Designing an antibody Fv against a MerR HTH family regulatory protein

The target, a MerR HTH family regulatory protein from Lachnospiraceae (possibly one domain of it): MEKKMTSGEIAEKTGVSQKALRLYDEKGLLKPVGYTEGNYRLYDNESLAVLEKIIALKHVGFTFKGYRD

The starting Fv, numbered sequentially along each chain, with H: marking heavy-chain residues, L: light-chain residues and no prefix the target's: VH: EVQLLESGPGLVKPSQTLSLTCTVSGGSVSSSDYGWSWIRQHPGKGLEWIGYIFSRGLTFYNPSLKSRVAMSVDTSKNQFSLTLSSVTAADTAVYYCARLRLRNFAFDIWGQGTLVTVSS VL: DIQMTQSPSSLSASVGDRVTIACRASQSISSFLNWYQQKPGKAPKLLIYAASSLESGVPSRFSGSGSGTDFTLTISSVRPEDFATYFCQQSLGLITTFGQGTKVDIK

The predicted pose of the binder on its target:
């Protein structure tokens, strides 16, 4: 449960594009927990739980302005 | 101004289906800022989250109850509902409906609660 | 599944005492932690959201702190109306869980 995932791995698990993950990082909605030696984003199980919540909120039309303030 | 009120039978026999309805006044079940939830409290014990239903009918349930639970929304009556199948005495509890604030997933408005007793 | 453990399970306090209730998560939940007050025969009432943000209408003697796994609810000077049971709730993801509750009784 503590294994880190790359952007590609978490995208595959969730169906979210790697472009969306970069946007979420830029907007502060979901920050990576680290980086590989090649400077690729890493995520953990906390990240996955937050991302699944973000996916559900986007599905229902929730506006993220001010989210995680 | 927003108020939630639970309604349904207070006594259910074992193996039957428990059905409850929450009527929302002063707000809309269709709002995209909120979700709607059922939470129960067994006698003398803590709170157990049952599930959410969101504005477009998307549902998410507590894994321990998922096989027996269904929730629905009726936008024309401004209500949302719970069914729990195959009940036993372990399902005896006070059942609350609650509004979920989507910004922080806190339950900011609760109904008064309704006691459901499962007994022969 | 994220388990929330509150301590103590119960405590006795005199009016004016500082009361501290702990809540511990089985894994990091960042600041996705809410606190509720429940009086006998009543529904829970939201006190604190996002670990430390005071809900509108809640007296300033209530405060919350913590991040990660360890969280605290503090009542700076307990009043007669504060004798109740307090629950924490983690809201990291879609699955939410509550602590088992801490009952605060009058001494």
């Amino acid at each position: 449960m503590e294994k880190k995932m790359t952007s590609g791995e978490i995208a595959e698990k969730t169906g979210v594009s790697q472009k969306a993950l970069r946007l979420y990082d830029e907007k502060g909605l979901l920050k990576p927990v680290g980086y590989t030696e090649g400077n690729y984003r890493l995520y953990d199980n906390e990240s996955l739980a937050v991302l699944e919540k973000i996916i559900a909120l986007k599905h229902v039309g929730f506006t993220f302005k001010g989210y995680r303030d | 101004e927003v108020q939630l009120l639970e309604s349904g039978p207070g006594l259910v026999k074992p193996s039957q289906t428990l059905s409850l309805t929450c009527t929302v006044s002063g707000g809309s079940v269709s709002s995209s800022d909120y979700g709607w939830s059922w939470i129960r409290q067994h006698p003398g014990k803590g709170l157990e989250w049952i599930g959410y239903i969101f504005s477009r009918g998307l549902t998410f349930y507590n894994p321990s109850l998922k096989s027996r639970v269904a929730m629905s929304v009726d936008t024309s009556k401004n209500q949302f509902s719970l069914t729990l199948s195959s009940v036993t005495a372990a399902d005896t509890a006070v059942y609350y409906c609650a509004r979920l604030r989507l910004r922080n997933f806190a339950f900011d408005i609760w109904g008064q609660g309704t006691l459901v007793t499962v007994s022969s | 599944d994220i388990q929330m453990t509150q301590s103590p399970s119960s405590l006795s306090a005199s009016v004016g005492d500082r009361v501290t209730i702990a809540c511990r998560a089985s894994q990091s939940i960042s600041s996705f932690l809410n606190w509720y007050q429940q009086k006998p025969g009543k529904a829970p009432k939201l006190l604190i959201y996002a670990a430390s943000s005071l809900e509108s209408g809640v007296p300033s003697r209530f405060s919350g702190s913590g991040s990660g796994t360890d969280f605290t609810l503090t009542i700076s000077s307990v009043r007669p109306e504060d004798f109740a049971t307090y629950f924490c709730q983690q809201s990291l993801g879609l699955i939410t869980t509550f602590g088992q509750g801490t009952k605060v009784d009058i001494k």

Every structure and binding outcome here was predicted by computation, and none was measured.

The first variant was H:Phe105→Val/L:Leu94→Gly. In the starting design, H:Phe105 of CDR-H3 lay against Lys53 and Leu57 of a target helix, and L:Leu94 of CDR-L3 against Lys53 and Ala56. Compared with that design, the variant showed a large loss of predicted affinity and was dropped. It could not be placed reliably on the target. Both replacements removed hydrophobic surface, a plausible cause, but their effects could not be separated.

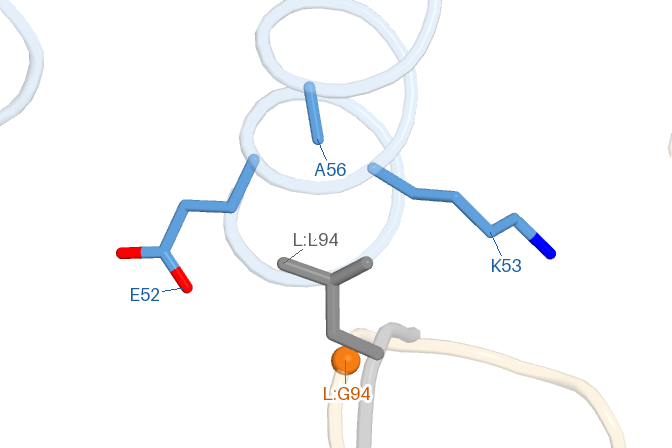
L:Leu94→Gly, overlaid on the earlier pose near Glu52, Lys53 and Ala56, with the old side chain gray, the new residue orange and the target blue. Throughout, dashed lines are the polar contacts of just the one model drawn; the text counts only contacts that most of the models share.

Next came L:Ser28→Arg/L:Phe32→Tyr, both in CDR-L1. The serine had hydrogen-bonded to Glu46, while the phenylalanine only grazed Val50, Lys53 and Tyr67. Predicted binding improved, and this variant became the current lead. L:Arg28 formed a salt bridge with Glu46, L:Tyr32 settled against Val50, and H:Arg103 gained contact with Tyr67. Charge pairing and closer packing may both have helped, though neither replacement was tested alone.

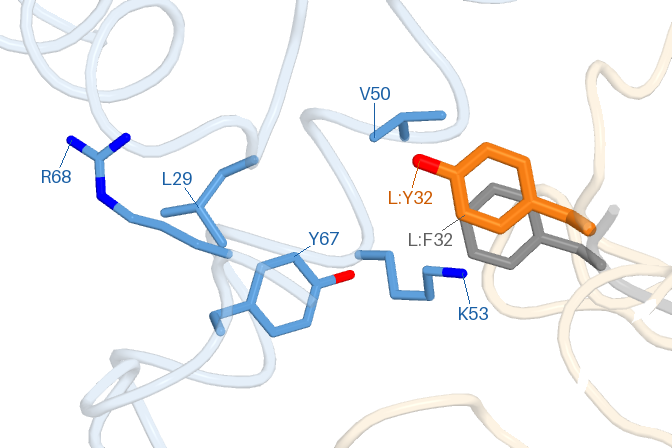
L:Phe32→Tyr, with target Leu29, Val50, Lys53, Tyr67 and Arg68.

H:Arg103→Tyr changed a CDR-H3 residue that hydrogen-bonded to the backbone of Lys65 and Gly66 and rested on Tyr67. The expected effect on affinity was detrimental, so the arginine stayed. The tyrosine lay against Gly66 alone, and H:Arg56 and H:Leu58 both lost their contacts with His59. A rigid ring may have fitted poorly beside this target loop and disturbed the neighboring CDR-H2.

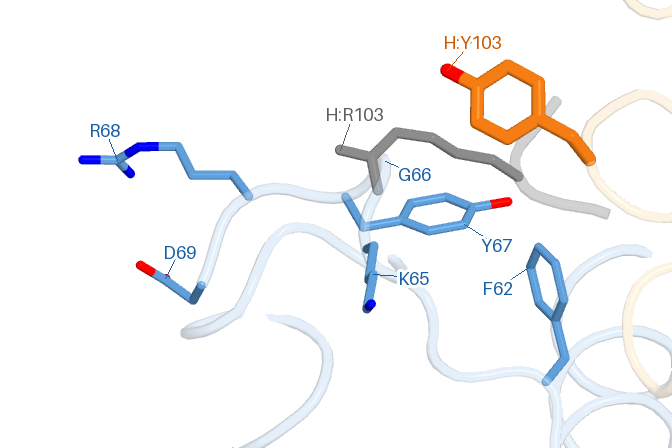
H:Arg103→Tyr, with target Phe62 and Lys65 through Asp69.

H:Phe105→Leu replaced the ring that spanned Lys53 and Leu57. Relative to the current lead, the variant lost predicted affinity and was set aside. Leucine still reached Lys53 but not Leu57. Elsewhere, H:Arg103 gained Phe62 and H:Leu58 lost His59. The smaller side chain was probably unable to cover both helix residues.

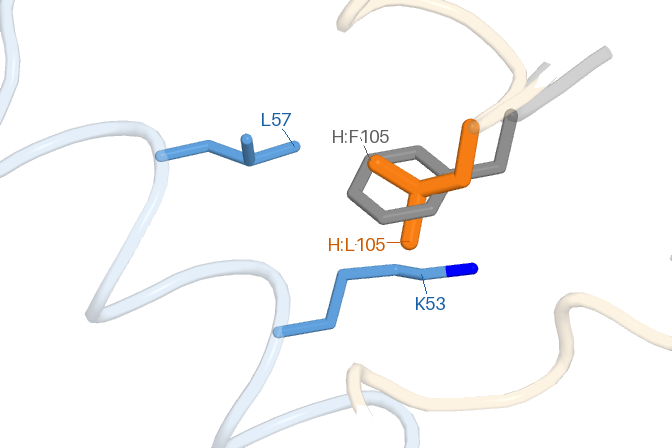
H:Phe105→Leu, with target Lys53 and Leu57.

L:Ser30→Trp altered a CDR-L1 serine that merely brushed Glu46. Modelled binding improved, and the replacement was carried forward. The indole spread over target Leu30, Glu46, Ser47 and Val50, although H:Arg103 gave up its hydrogen bond to Gly66. The large ring likely buried surface that serine had left exposed.

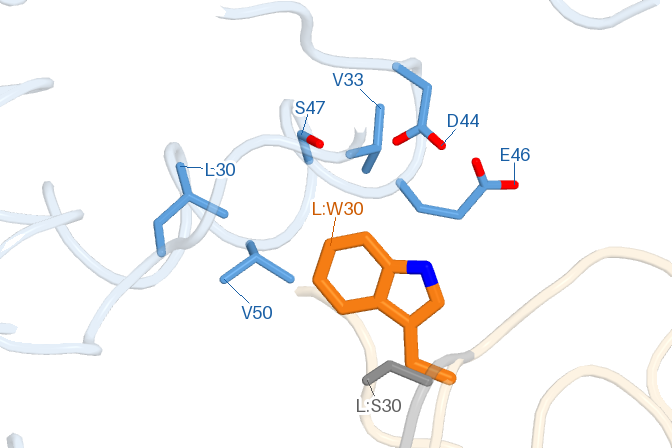
L:Ser30→Trp, with target Leu30, Val33, Asp44, Glu46, Ser47 and Val50.

L:Leu94→Trp changed the leucine lying against Lys53 and Ala56. The predicted effect on affinity was strongly detrimental, and leucine was retained. Tryptophan made only glancing contact with Lys53 and none with Ala56. The space against the helix here seemed to suit a medium-sized side chain and to have no room for an indole.

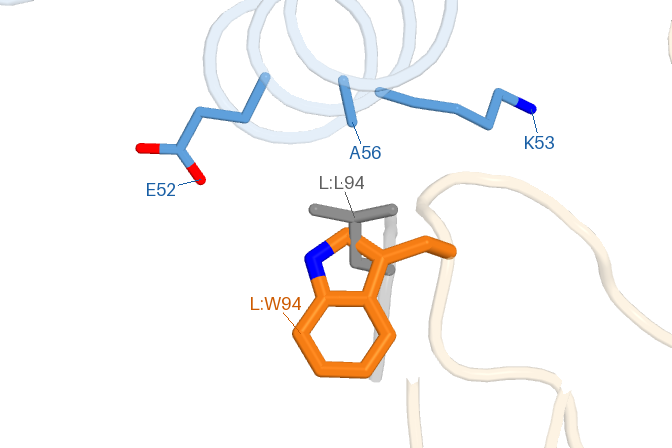
L:Leu94→Trp, with target Glu52, Lys53 and Ala56.

H:Phe105→Ile returned to the ring over Lys53 and Leu57. Against the current lead, the variant showed a large loss of computed affinity and was discarded. No dependable binding arrangement emerged. Taken with the leucine result, this suggested that hydrophobicity was not enough and that the ring's reach and flat shape mattered. Isoleucine's branching close to the backbone may have added to the misfit.

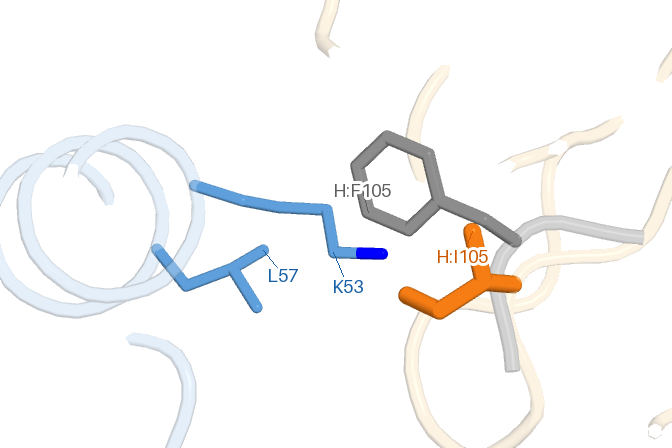
H:Phe105→Ile, overlaid on the earlier pose near target Lys53 and Leu57.

L:Gly93→Trp put a side chain on a CDR-L3 residue that had only skimmed Ala49 and Lys53. Predicted binding suffered, so glycine remained. The tryptophan did meet Asn45 and Ala49, and the heavy chain gained contacts with Ala56, Val60 and Gly66. However, L:Trp30 lost Ser47, L:Leu92 lost Val50 and H:Arg103 lost Tyr67. The added bulk may have shifted the interface, trading established packing for less useful contacts.

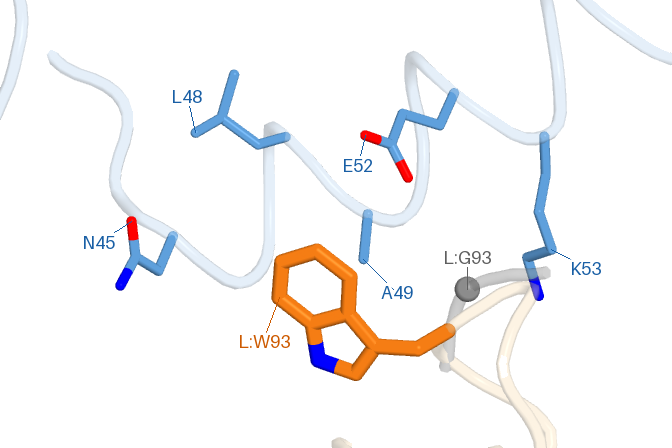
L:Gly93→Trp, with target Asn45, Leu48, Ala49, Glu52 and Lys53.

H:Arg103→Lys replaced an arginine that, in the current lead, lay against Phe62 and Tyr67 and made a backbone hydrogen bond to Tyr67. Essentially no effect on affinity was expected, and the lead was unchanged. Lysine kept only a faint touch on Phe62, which implied that the arginine's contacts contributed little.

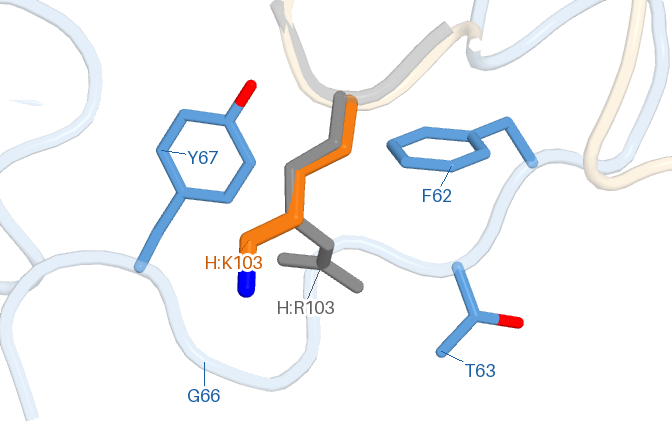
H:Arg103→Lys, with target Phe62, Thr63, Gly66 and Tyr67.

L:Gln27→Arg changed a CDR-L1 glutamine in marginal contact with Glu46. The variant gained predicted affinity over the current lead and took its place. L:Arg27 formed a salt bridge with Glu46, while L:Trp30 lost contact with target Leu30. Additional positive charge beside this acidic residue was the likely benefit.

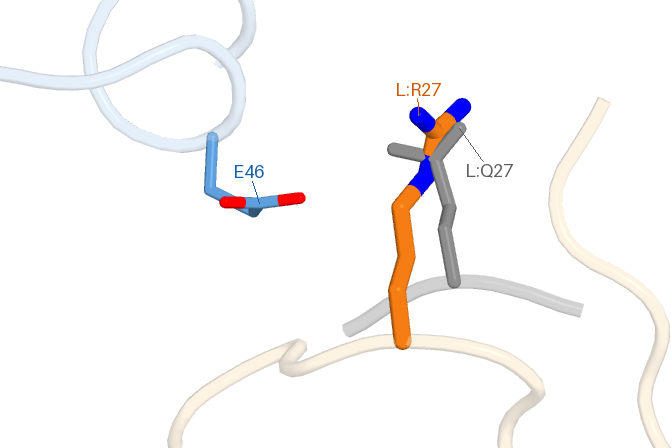
L:Gln27→Arg, with target Glu46.

H:Phe60→Tyr added a hydroxyl to a CDR-H2 ring resting on Ala56. Modelled binding was largely unaffected, and the replacement was not kept. Tyrosine held the same contact, though H:Leu58 lost His59. The hydroxyl apparently found no partner.

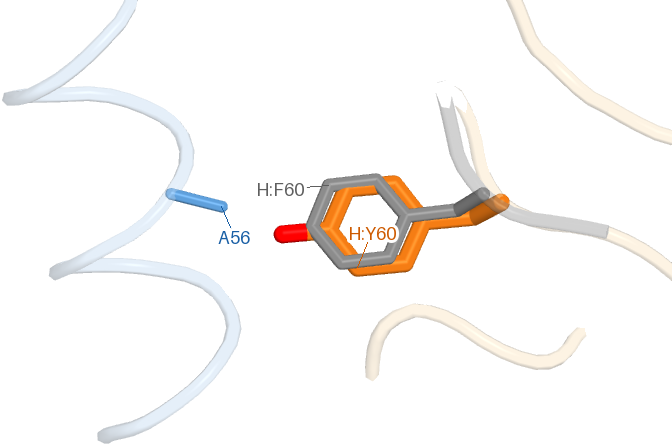
H:Phe60→Tyr, with target Ala56.

H:Ser32→Lys lengthened a CDR-H1 residue that sat against Gly61. Little or no effect on affinity was predicted, so serine stayed. Lysine also contacted Gly61 and formed no salt bridge, which probably left its charge unused.

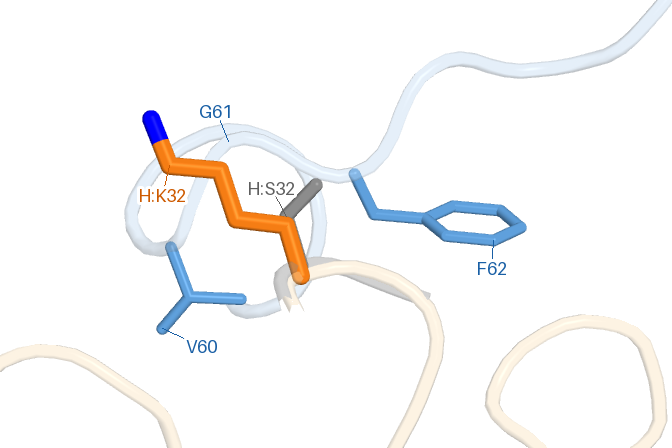
H:Ser32→Lys, with target Val60, Gly61 and Phe62.

H:Leu58→Tyr replaced a CDR-H2 leucine touching His59 and Val60. Compared with the current lead, predicted affinity was about the same, and leucine was kept. Tyrosine covered the same residues, while H:Phe60 lost Ala56. This position seemed to accept either an aliphatic or an aromatic side chain.

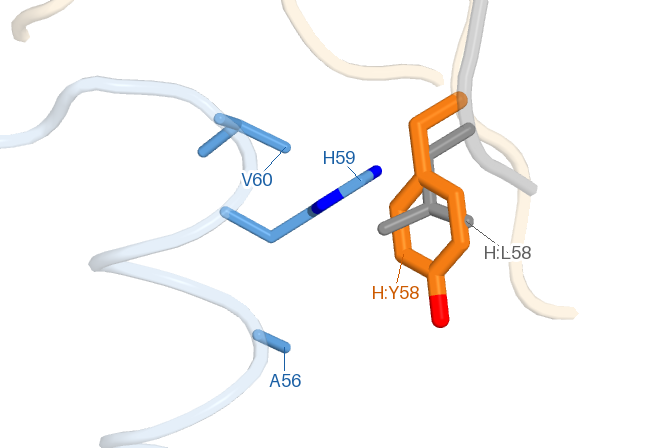
H:Leu58→Tyr, with target Ala56, His59 and Val60.

H:Ser32→Lys/L:Ser91→Ala changed the serine against Gly61 together with a CDR-L3 serine whose backbone hydrogen-bonded to Lys53. Computed binding was essentially unaffected, and neither replacement was adopted. Both contacts persisted, although H:Leu58 lost His59. A bond made through the backbone would not be expected to need the serine hydroxyl.

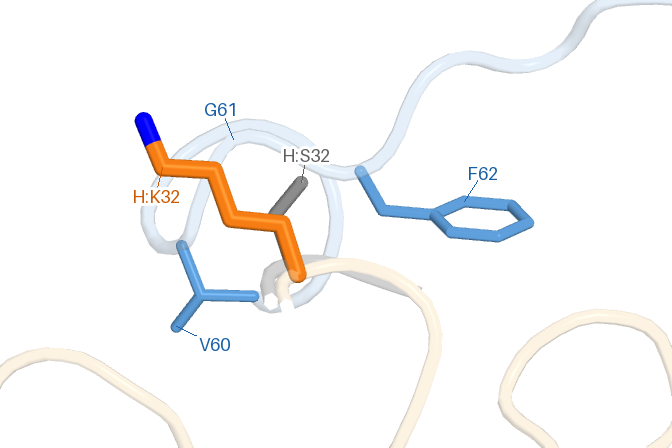
H:Ser32→Lys in the paired variant, with target Val60, Gly61 and Phe62.

H:Arg103→Glu/L:Ile95→Leu reversed the charge of a residue that by now touched only Phe62, and changed a CDR-L3 residue with no stable target contact. No appreciable effect on affinity was expected, and the current lead stood. Glutamate just grazed Phe62, L:Leu95 likewise made no lasting contact, and H:Leu58 lost His59. Both replacements appeared to be peripheral.

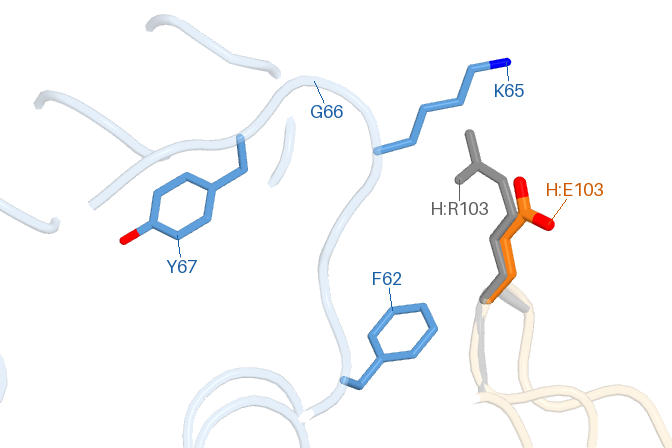
H:Arg103→Glu in the paired variant, with target Phe62, Lys65, Gly66 and Tyr67.

H:Arg103→Glu was then made alone, again replacing the arginine against Phe62. The variant showed no real change in predicted affinity and was not carried forward. Glutamate again scarcely reached Phe62, while H:Leu58 lost His59 and H:Phe60 lost Ala56. Since lysine and glutamate were both tolerated, the earlier penalty for tyrosine more likely reflected shape than lost charge.

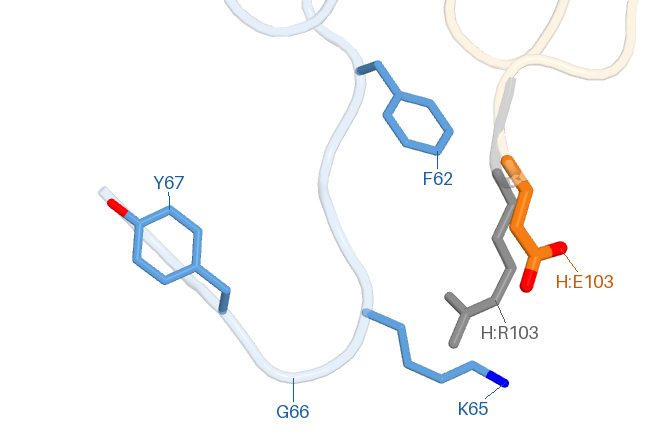
H:Arg103→Glu alone, with target Phe62, Lys65, Gly66 and Tyr67.

The best design overall carried L:Gln27→Arg/L:Ser28→Arg/L:Ser30→Trp/L:Phe32→Tyr, all in CDR-L1. It was predicted to bind far better than the starting design, with moderate confidence in the modelled interface.

Its sequence: VH: EVQLLESGPGLVKPSQTLSLTCTVSGGSVSSSDYGWSWIRQHPGKGLEWIGYIFSRGLTFYNPSLKSRVAMSVDTSKNQFSLTLSSVTAADTAVYYCARLRLRNFAFDIWGQGTLVTVSS VL: DIQMTQSPSSLSASVGDRVTIACRASRRIWSYLNWYQQKPGKAPKLLIYAASSLESGVPSRFSGSGSGTDFTLTISSVRPEDFATYFCQQSLGLITTFGQGTKVDIK

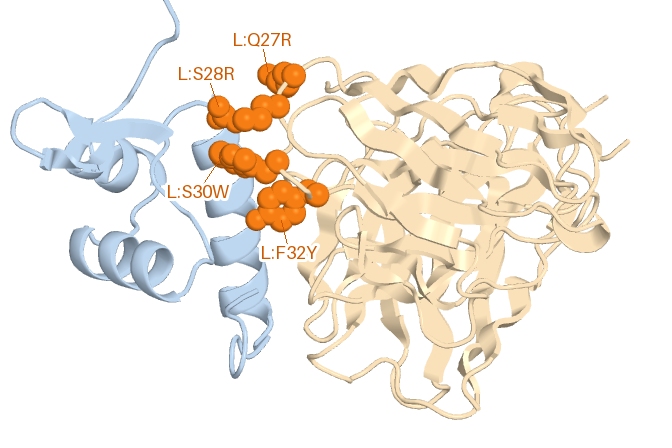
The final complex, with the target pale blue, the binder pale orange and the side chains that differ from the start as orange spheres.

For this target, the predictions favored positive charge facing the acidic patch, with L:Arg27 pairing with Glu46 and L:Arg28 with Asp44 and Glu46. Beside it they favored a broad aromatic surface, with L:Trp30 over Val33, Glu46 and Val50. L:Tyr32 also covered Val50, though its own contribution was not isolated.

Along the helix, they favored keeping the H:Phe105 ring on Lys53 and Leu57 and the medium-sized L:Leu94 on Lys53 and Ala56. Backbone hydrogen bonds from L:Ser91 and L:Leu92 to Lys53 completed this region, while H:Leu102 covered Leu57 and Phe62 and CDR-H2 met Ala56, His59 and Val60. The replacements tried at H:Ser32, H:Leu58 and H:Phe60, and the charge changes at H:Arg103, made little predicted difference. The predictions argued against smaller aliphatic residues in place of H:Phe105, tryptophan in place of L:Gly93 or L:Leu94, and tyrosine in place of H:Arg103.